The target is azurin from Luteimonas aestuarii.

Target sequence: MDADSRAADVAGCATILTSNDAMQFDADAIVIPASCASFTIHLTHVGTLPIGAMGHNVVIARAADMPAIVADGMAATPRHIKPGDTRVIAHTDMIGGGGSTSVTFDVALVREGGPYRFFCSFPGHLARMQGSLQVQ

Starting minibinder: RKELERLAAEGLERFFRFFIEYGDPKDPEFVRLYERAQESLVDVWLRTDDLEELQEEFDREFEILWDYHRRQ

Folding the sequences together gives this model.
């Protein structure tokens, strides 16, 4: 983890990831304890803008697949994930300001073969809203 | 502050509708300009109390998107 990284606070096998109206997550790295069989990401949106203007989700995928997942999801309203996209390892629902959502996934899916990223697939958000995901 | 919020939400939704209608997710330059438009509007919205400043920022970024589209 470099000096400019902000790792998510992990408690047990879960984390709370906060998003806002500035198109930001409050972390750029998620480190999953190797002891976890499953991991849960709780996403909150502390902003006020509606889902159609400032929607956020969390998508987990291989770094190599991330640009294509986002591109294919841009027109896939309202979830912004192409239906049946097998490159997507896990994803939350899309939420607007004041919302919350979660996803639980099998850590085995990201234990090997990376690197992996977490990111928002709402159109236009990728540049500000992504980070590393790894098991340690 | 409510009026600034409404203008920001409307502006972002107009950028989105423009992108869906005229954009191409596979065109990296259009995607970059769309991302910039959102970022610029949000950054102004969060720092200003001036409706005119926010409206001018929306107009500037929207014209950039239209100019790019016209050149295609």
């Amino acid at each position: 983890m470099d000096a400019d990284s902000r790792a998510a606070d992990v408690a047990g096998c879960a984390t709370i990831l906060t998003s806002n109206d500035a198109m930001q997550f409050d972390a750029d790295a998620i480190v999953i304890p190797a002891s976890c069989a499953s991991f849960t990401i709780h996403l909150t949106h502390v902003g006020t803008l509606p889902i159609g203007a400032m929607g956020h989700n969390v998508v987990i995928a291989r770094a190599a697949d991330m640009p294509a997942i986002v591109a294919d999801g841009m027109a896939a309203t309202p979830r912004h994930i192409k239906p049946g996209d097998t490159r997507v390892i896990a994803h939350t629902d899309m939420i607007g300001g004041g919302g919350s959502t979660s996803v639980t996934f099998d850590v085995a899916l990201v234990r090997e073969g990376g690197p992996y990223r977490f990111f928002c697939s709402f159109p236009g958000h990728l540049a500000r809203m992504q980070g590393s995901l790894q098991v340690q | 502050r409510k009026e600034l919020e409404r203008l920001a939400a409307e502006g972002l939704e107009r950028f989105f509708r423009f992108f869906i209608e005229y954009g191409d997710p596979k065109d990296p330059e259009f995607v970059r300009l769309y991302e910039r438009a959102q970022e610029s509007l949000v950054d102004v919205w969060l720092r200003t109390d001036d409706l005119e400043e926010l409206q001018e920022e929306f107009d500037r970024e929207f014209e950039i998107l239209w100019d790019y589209h016209r050149r295609q």

Every structure and outcome here comes from computation, not measurement.

## Round 1

In the binder's first helix, E5 hydrogen-bonds to target T48 and E13 touches target A53. In its second, E35 meets target G124. Does E5K+E13N+E35R enhance predicted affinity, reduce it, or leave it alone?

Result: It reduces it, so the start remains the working design. K5 touches T48 without the hydrogen bond, N13 has no steady partner, and R35 shifts to target A127. The lost contacts may explain the decline.

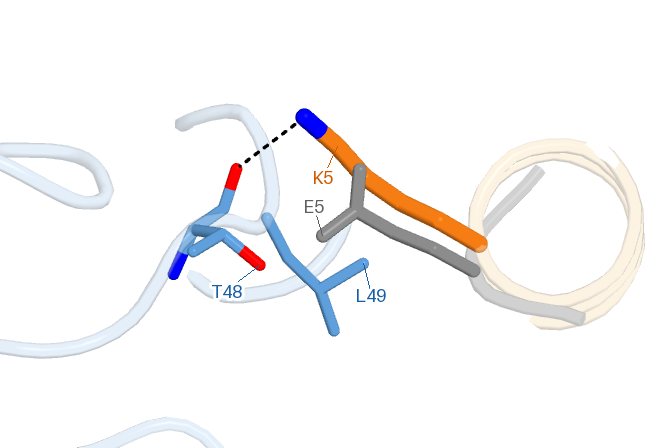
E5K beside target T48 and L49, with the old side chain gray, the new one orange and target residues blue. In every panel, a dashed line is a polar contact in that particular model; the description keeps to bonds found in a majority of the models.

## Round 2

Along the first helix, E5, A9 and I20 meet target T48, P50 and A75, respectively. Is E5L+A9L+I20E predicted to bind at least as well as the working design?

Result: No, it falls far short. No reliable complex emerges. Leucine could crowd P50, or glutamate could bring charge into a nonpolar contact.

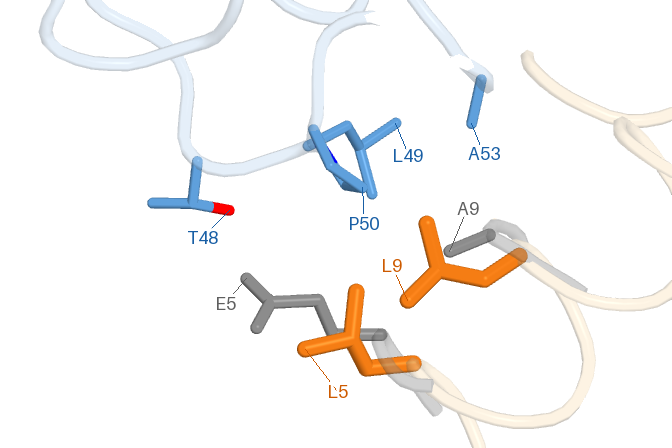
A9L and E5L near target T48, L49, P50 and A53.

## Round 3

E39, in the second helix, lies against target M23 and R128. Which way does E39F push predicted binding?

Result: Upward, and this becomes the working design. F39 keeps both partners and adds target A127. A ring probably suits methionine, alanine and arginine's hydrocarbon stem better than a carboxylate does, despite the positive charge nearby.

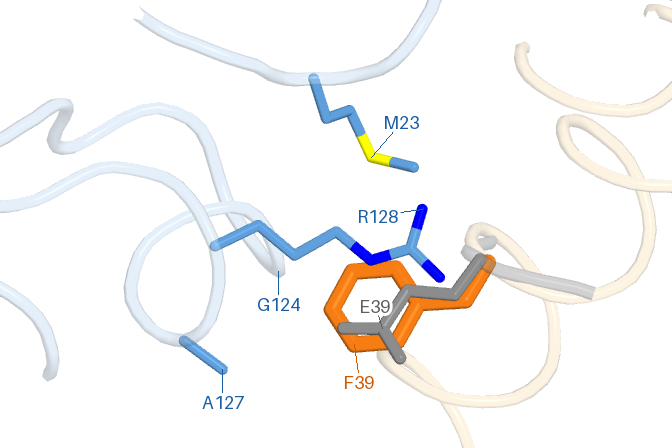
E39F among target M23, G124, A127 and R128.

## Round 4

Binder F19 rests on target M74, and E35 on target G124. How does F19L+E35M alter the modelled interaction?

Result: It is greatly diminished. Both contacts survive, and L19 even reaches target P123, so the contacts do not explain the loss.

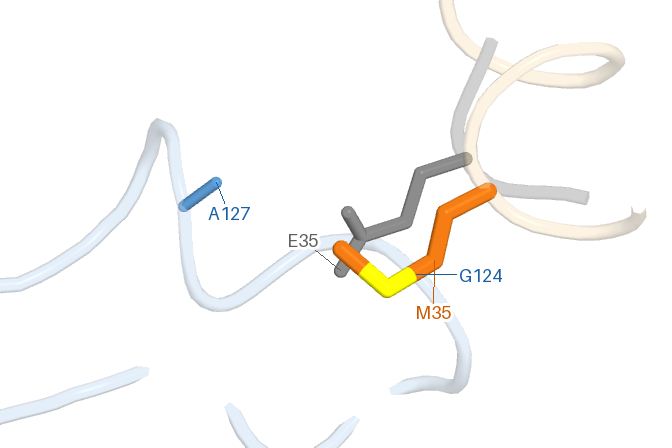
E35M beside target G124 and A127.

## Round 5

F16, in the first helix, touches target T77, H80 and P123. K26, in the binder's loop, forms a salt bridge with target D72. Is F16I+K26Y predicted to bind worse than the working design?

Result: No, better, and both replacements carry forward. I16 settles against target F122, while Y26 hydrogen-bonds to D72 and covers target A71. Binder Y34 also gains a hydrogen bond to P123's backbone. The smaller isoleucine may seat the helix better, and tyrosine combines packing with polar bonding, but their effects cannot be separated.

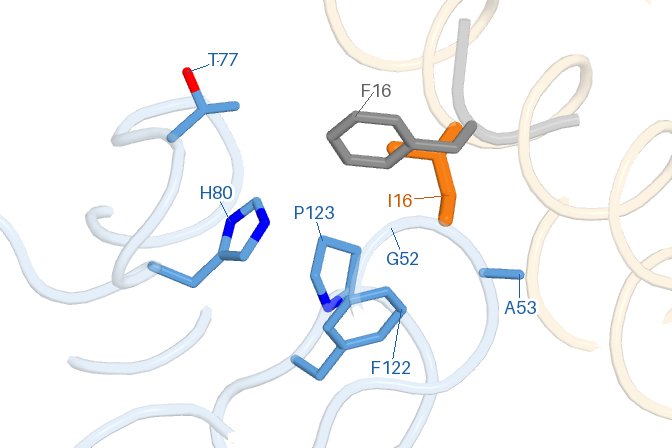
F16I among target T77, H80, F122 and P123.

## Round 6

Binder E5 bonds to target T48, Y34 covers target P123 and G124 with its backbone hydrogen bond, and W45 touches target D21 and L49. Is E5R+Y34F+W45Y positive, negative or null for predicted affinity?

Result: Null, most likely, so the working design stands. R5 and F34 touch the same partners without hydrogen bonds. Y45 keeps L49, and binder L46 picks up D21. Tyrosine's hydroxyl at 34 seems dispensable, though opposing effects could cancel.

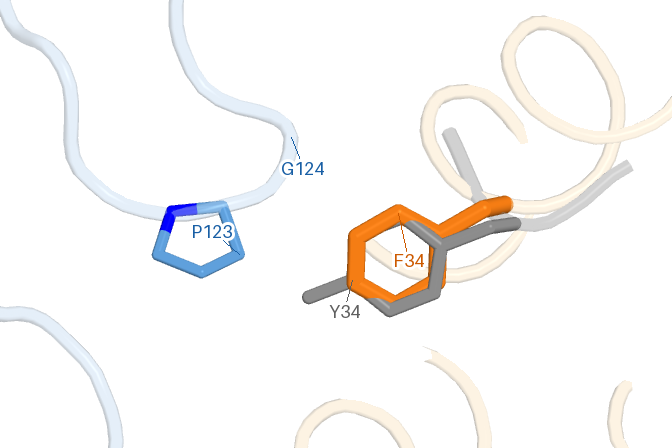
Y34F against target P123 and G124.

## Round 7

Binder Y34 and Q38 both hydrogen-bond to target P123's backbone. Q38 also bonds to target H125 and touches target M23. Is Y34N+Q38T predicted to enhance affinity, reduce it, or be neutral?

Result: It reduces it. N34 hardly reaches P123 and G124, and T38 retains only M23. These shorter side chains probably leave the target's loop poorly covered.

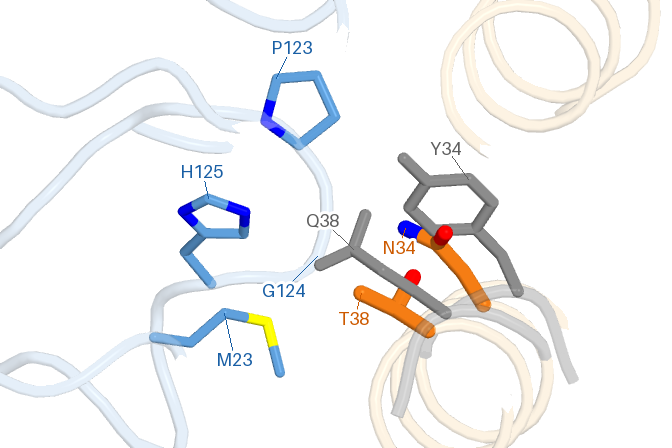
Q38T and Y34N facing target M23, P123, G124 and H125.

## Round 8

Binder L12 sits on target A53, P25 on target A71 and M74, and F39 on target M23 and R128. Does L12Q+P25A+F39K at least match the working design in predicted binding?

Result: No, it misses by a wide margin. The complex cannot be modelled with confidence. Lysine might repel R128, glutamine makes a nonpolar contact polar, and losing proline may loosen the binder's loop.

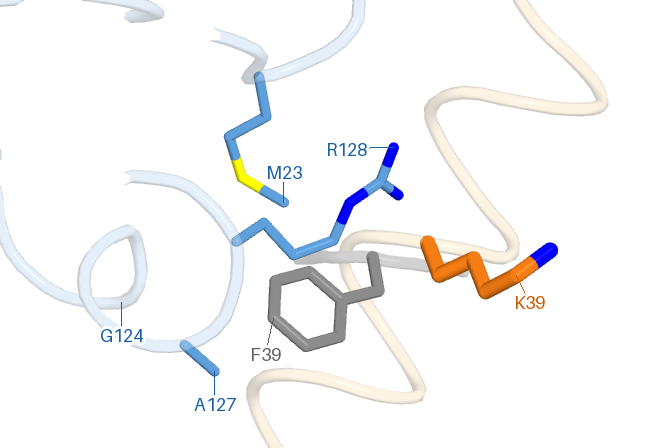
F39K near target M23, A127 and R128.

## Round 9

Binder E5 bonds to target T48, P25 lies on target A71 and M74, and Q38 meets target M23, P123 and H125. In which direction does E5I+P25W+Q38Y move predicted binding?

Result: Sharply downward. W25 keeps its partners and Y38 reaches target A53 and M54, but I5 only grazes T48, and the binder's hydrogen bonds from 34 and 38 to P123 disappear. The large rings may gain contacts by disturbing the fit.

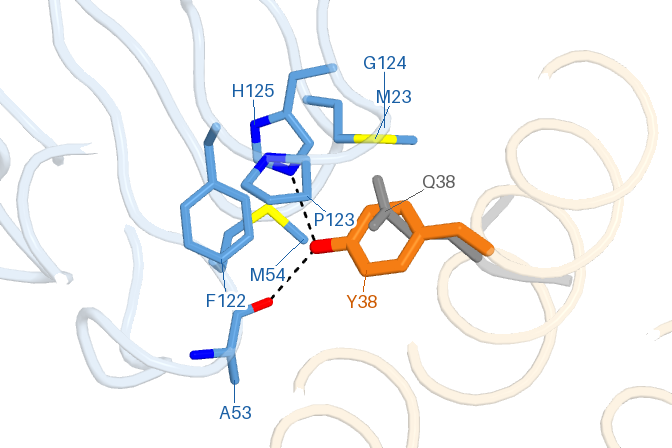
Q38Y among target M23, A53, M54, P123 and H125.

## Round 10

Binder A9 touches target P50, L12 touches target A53, and F39 meets target M23 and R128. What does A9L+L12M+F39Y do to the predicted interaction?

Result: It weakens it severely. No dependable binding arrangement appears. A9L also featured in round 2, hinting at little room beside P50, though it is never tested alone.

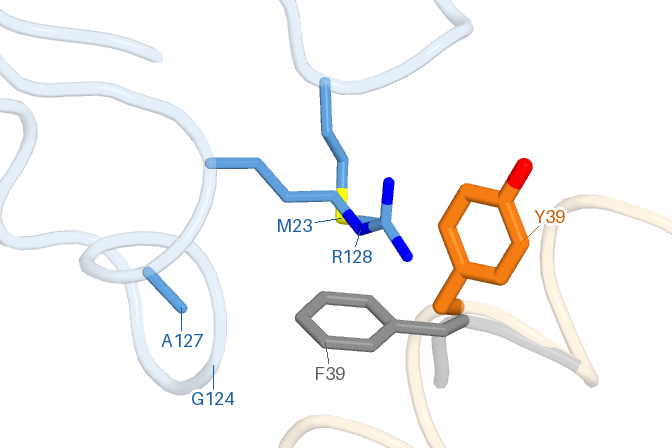
F39Y near target M23, A127 and R128.

## Round 11

Binder F19 and P25 share target M74, and P25 also touches target A71. Is F19H+P25E expected to bind worse than the working design?

Result: Yes, much worse. H19 stays on M74, but E25 loses it, and binder Y34 and Q38 lose their hydrogen bonds to target P123. Added polarity probably suits this nonpolar patch poorly.

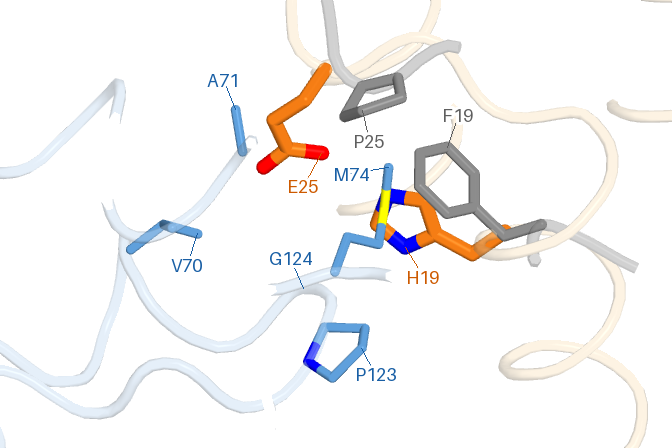
P25E and F19H near target A71, M74 and P123.

## Round 12

Binder Q38 and F39 share target M23. Q38 also bonds to target P123 and H125, while F39 touches target R128. Would you rate Q38M+F39M positive, negative or null for computed affinity?

Result: Negative, most likely. Both methionines touch M23 and M39 keeps R128, but the hydrogen bonds from binder positions 34 and 38 vanish. Flexible chains may pack too loosely to compensate.

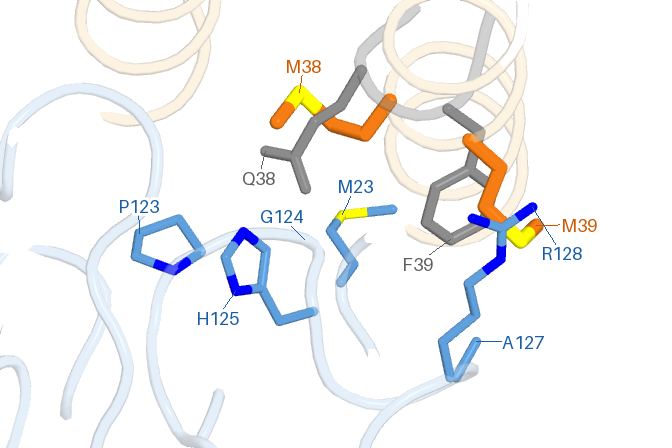
Q38M and F39M beside target M23, P123, H125 and R128.

## Round 13

In the first helix, E5 bonds to target T48 and L12 rests on target A53. How would you classify E5Q+L12N for predicted affinity?

Result: Strongly affinity-reducing. Q5 and N12 hydrogen-bond to the backbones of target T48 and G52, respectively, yet binder A9 and E13 lose their contacts. The new bonds may come at the cost of the helix's seating.

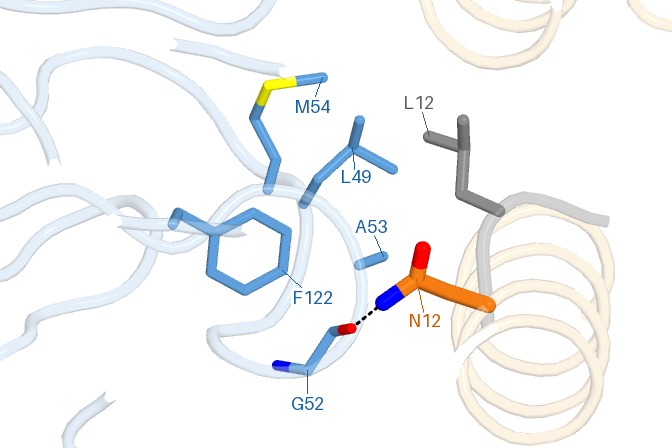
L12N near target G52, A53 and F122.

## Round 14

Binder I16 lies against target F122, and P25 against target A71 and M74. Does I16Q+P25F clear the predicted bar set by the working design?

Result: No, it falls well below. Q16 still touches F122, but F25 loses A71, binder F19 leaves M74, and the hydrogen bonds to target P123 go. An amide may suit F122 poorly, and phenylalanine may reshape the binder's loop.

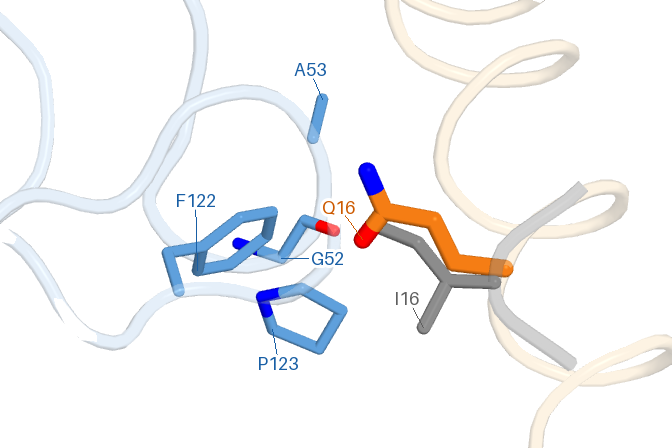
I16Q beside target A53, F122 and P123.

## Round 15

Binder L12, F19 and E35 touch target A53, M74 and G124, respectively. Which way does L12A+F19Y+E35D send predicted binding?

Result: Steeply downward. A12 and Y19 keep their partners and D35 forms a salt bridge with target R128. However, binder E13 disengages and Y34 loses its hydrogen bond. The new charge pair apparently cannot offset a poorer fit.

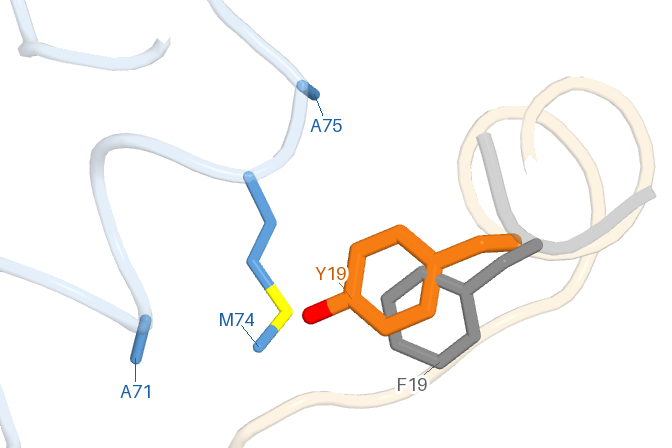
F19Y near target A71, M74 and A75.

## Round 16

R36, in the second helix, has no lasting contact with the target. How does R36E affect the modelled interaction?

Result: It leaves it essentially unaltered, and the working design keeps R36. E36 also finds no partner, which probably explains why reversing the charge matters so little.

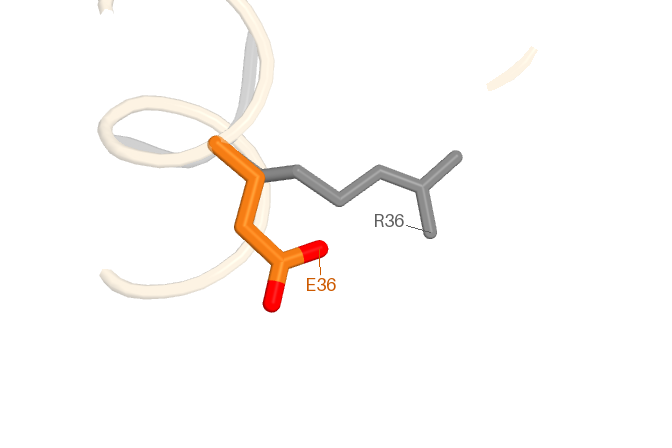
R36E, with no target residue close enough to draw.

## Round 17

Binder Y34 and Q38 hydrogen-bond to target P123, Q38 also meets target M23 and H125, and W45 touches target D21 and L49. Is Y34F+Q38L+W45Y a worse predicted binder than the working design?

Result: No, it is better, and all three replacements carry forward. F34 covers target P123 and G124, L38 meets M23 and G124, and Y45 keeps L49. Binder I16, V42 and L46 gain target P123, A22 and D21, respectively. Snug nonpolar packing seems to outweigh the lost hydrogen bonds. Comparison with round 6 points toward L38, but E5R there prevents a clean attribution.

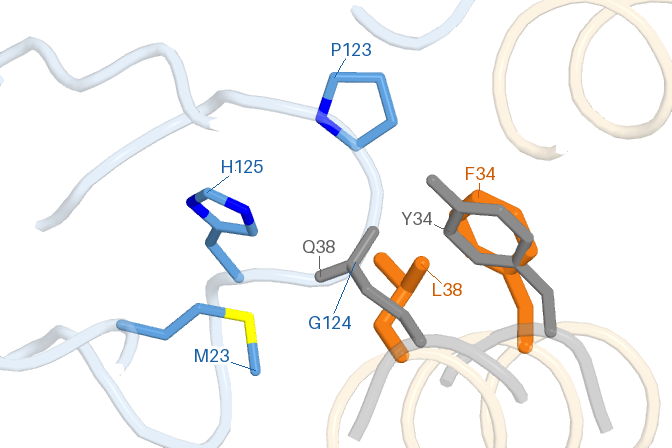
Q38L and Y34F against target M23, P123, G124 and H125.

## Round 18

Binder F34 covers target P123 and G124, while L46 touches target D21 and A22. Is F34L+L46A positive, negative or null for predicted affinity?

Result: Most likely strongly negative. The modelling yields no trustworthy complex. Both side chains shrink, plausibly removing support at two places along the second helix.

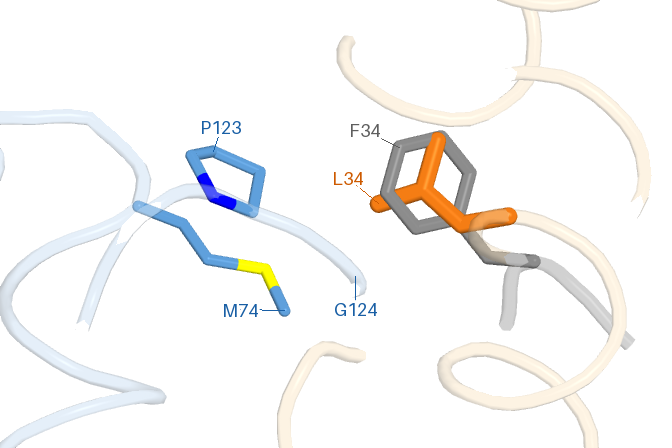
F34L near target M74, P123 and G124.

## Round 19

Binder E5 bonds to target T48, P25 rests on target A71 and M74, and E35 touches target G124. Does E5R+P25S+E35R enhance, reduce or preserve predicted affinity?

Result: It reduces it greatly. The binder's placement becomes uncertain. Serine may loosen its loop, and R35 could repel target R128.

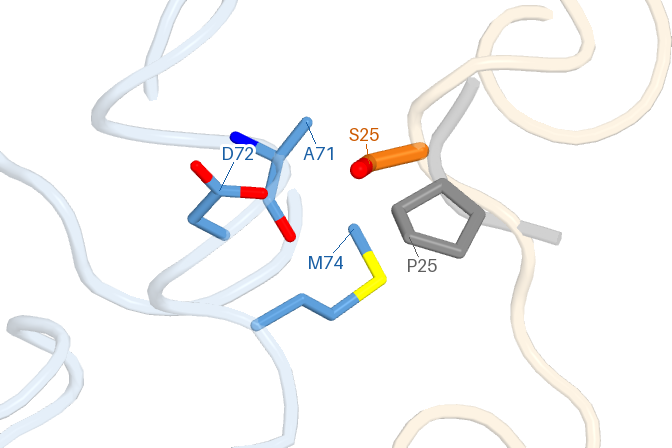
P25S laid onto the earlier design's pose, beside target A71, D72 and M74.

## What this target wants

The best design comes from round 17. It carries F16I+K26Y+Y34F+Q38L+E39F+W45Y, has a confidently modelled interface, and is predicted to bind far better than the start.

Final sequence: RKELERLAAEGLERFIRFFIEYGDPYDPEFVRLFERALFSLVDVYLRTDDLEELQEEFDREFEILWDYHRRQ

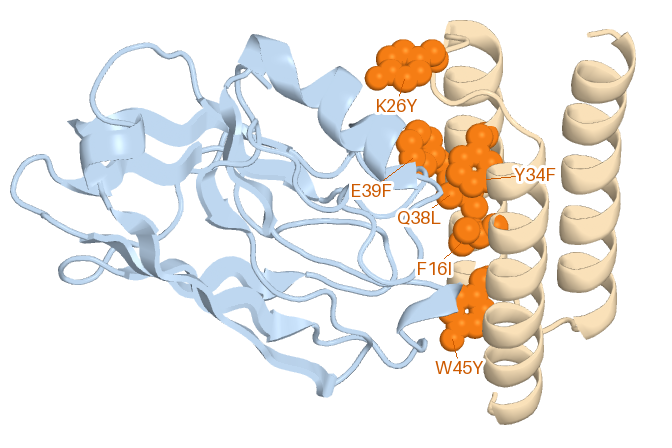
The final complex, target pale blue and binder pale orange, with side chains that differ from the start as orange spheres.

The predictions favor well-fitted nonpolar side chains around the target's M23 and F122–G124 loop: binder I16, an aromatic ring at 34, L38 and F39. Only E39F shows its benefit in isolation. Further along, binder V42, L46 and either aromatic tried at 45 cover target D21–M23 and L49.

At the target's A71–M74 patch, they favor binder P25 for packing and Y26 for packing plus a hydrogen bond to D72. Along the first helix, they favor E5 bonding to target T48, small A9 against target P50, and L12 against target A53.

The predictions discourage shrinking binder position 34, enlarging 9, or putting polar groups at 12 and 16. Every variant replacing binder L12, F19, P25 or E35 fares worse, though always with other replacements present, and F19 has no steady target contact in the final model. An added hydrogen bond or salt bridge is no guarantee of better predicted binding when the surrounding packing suffers.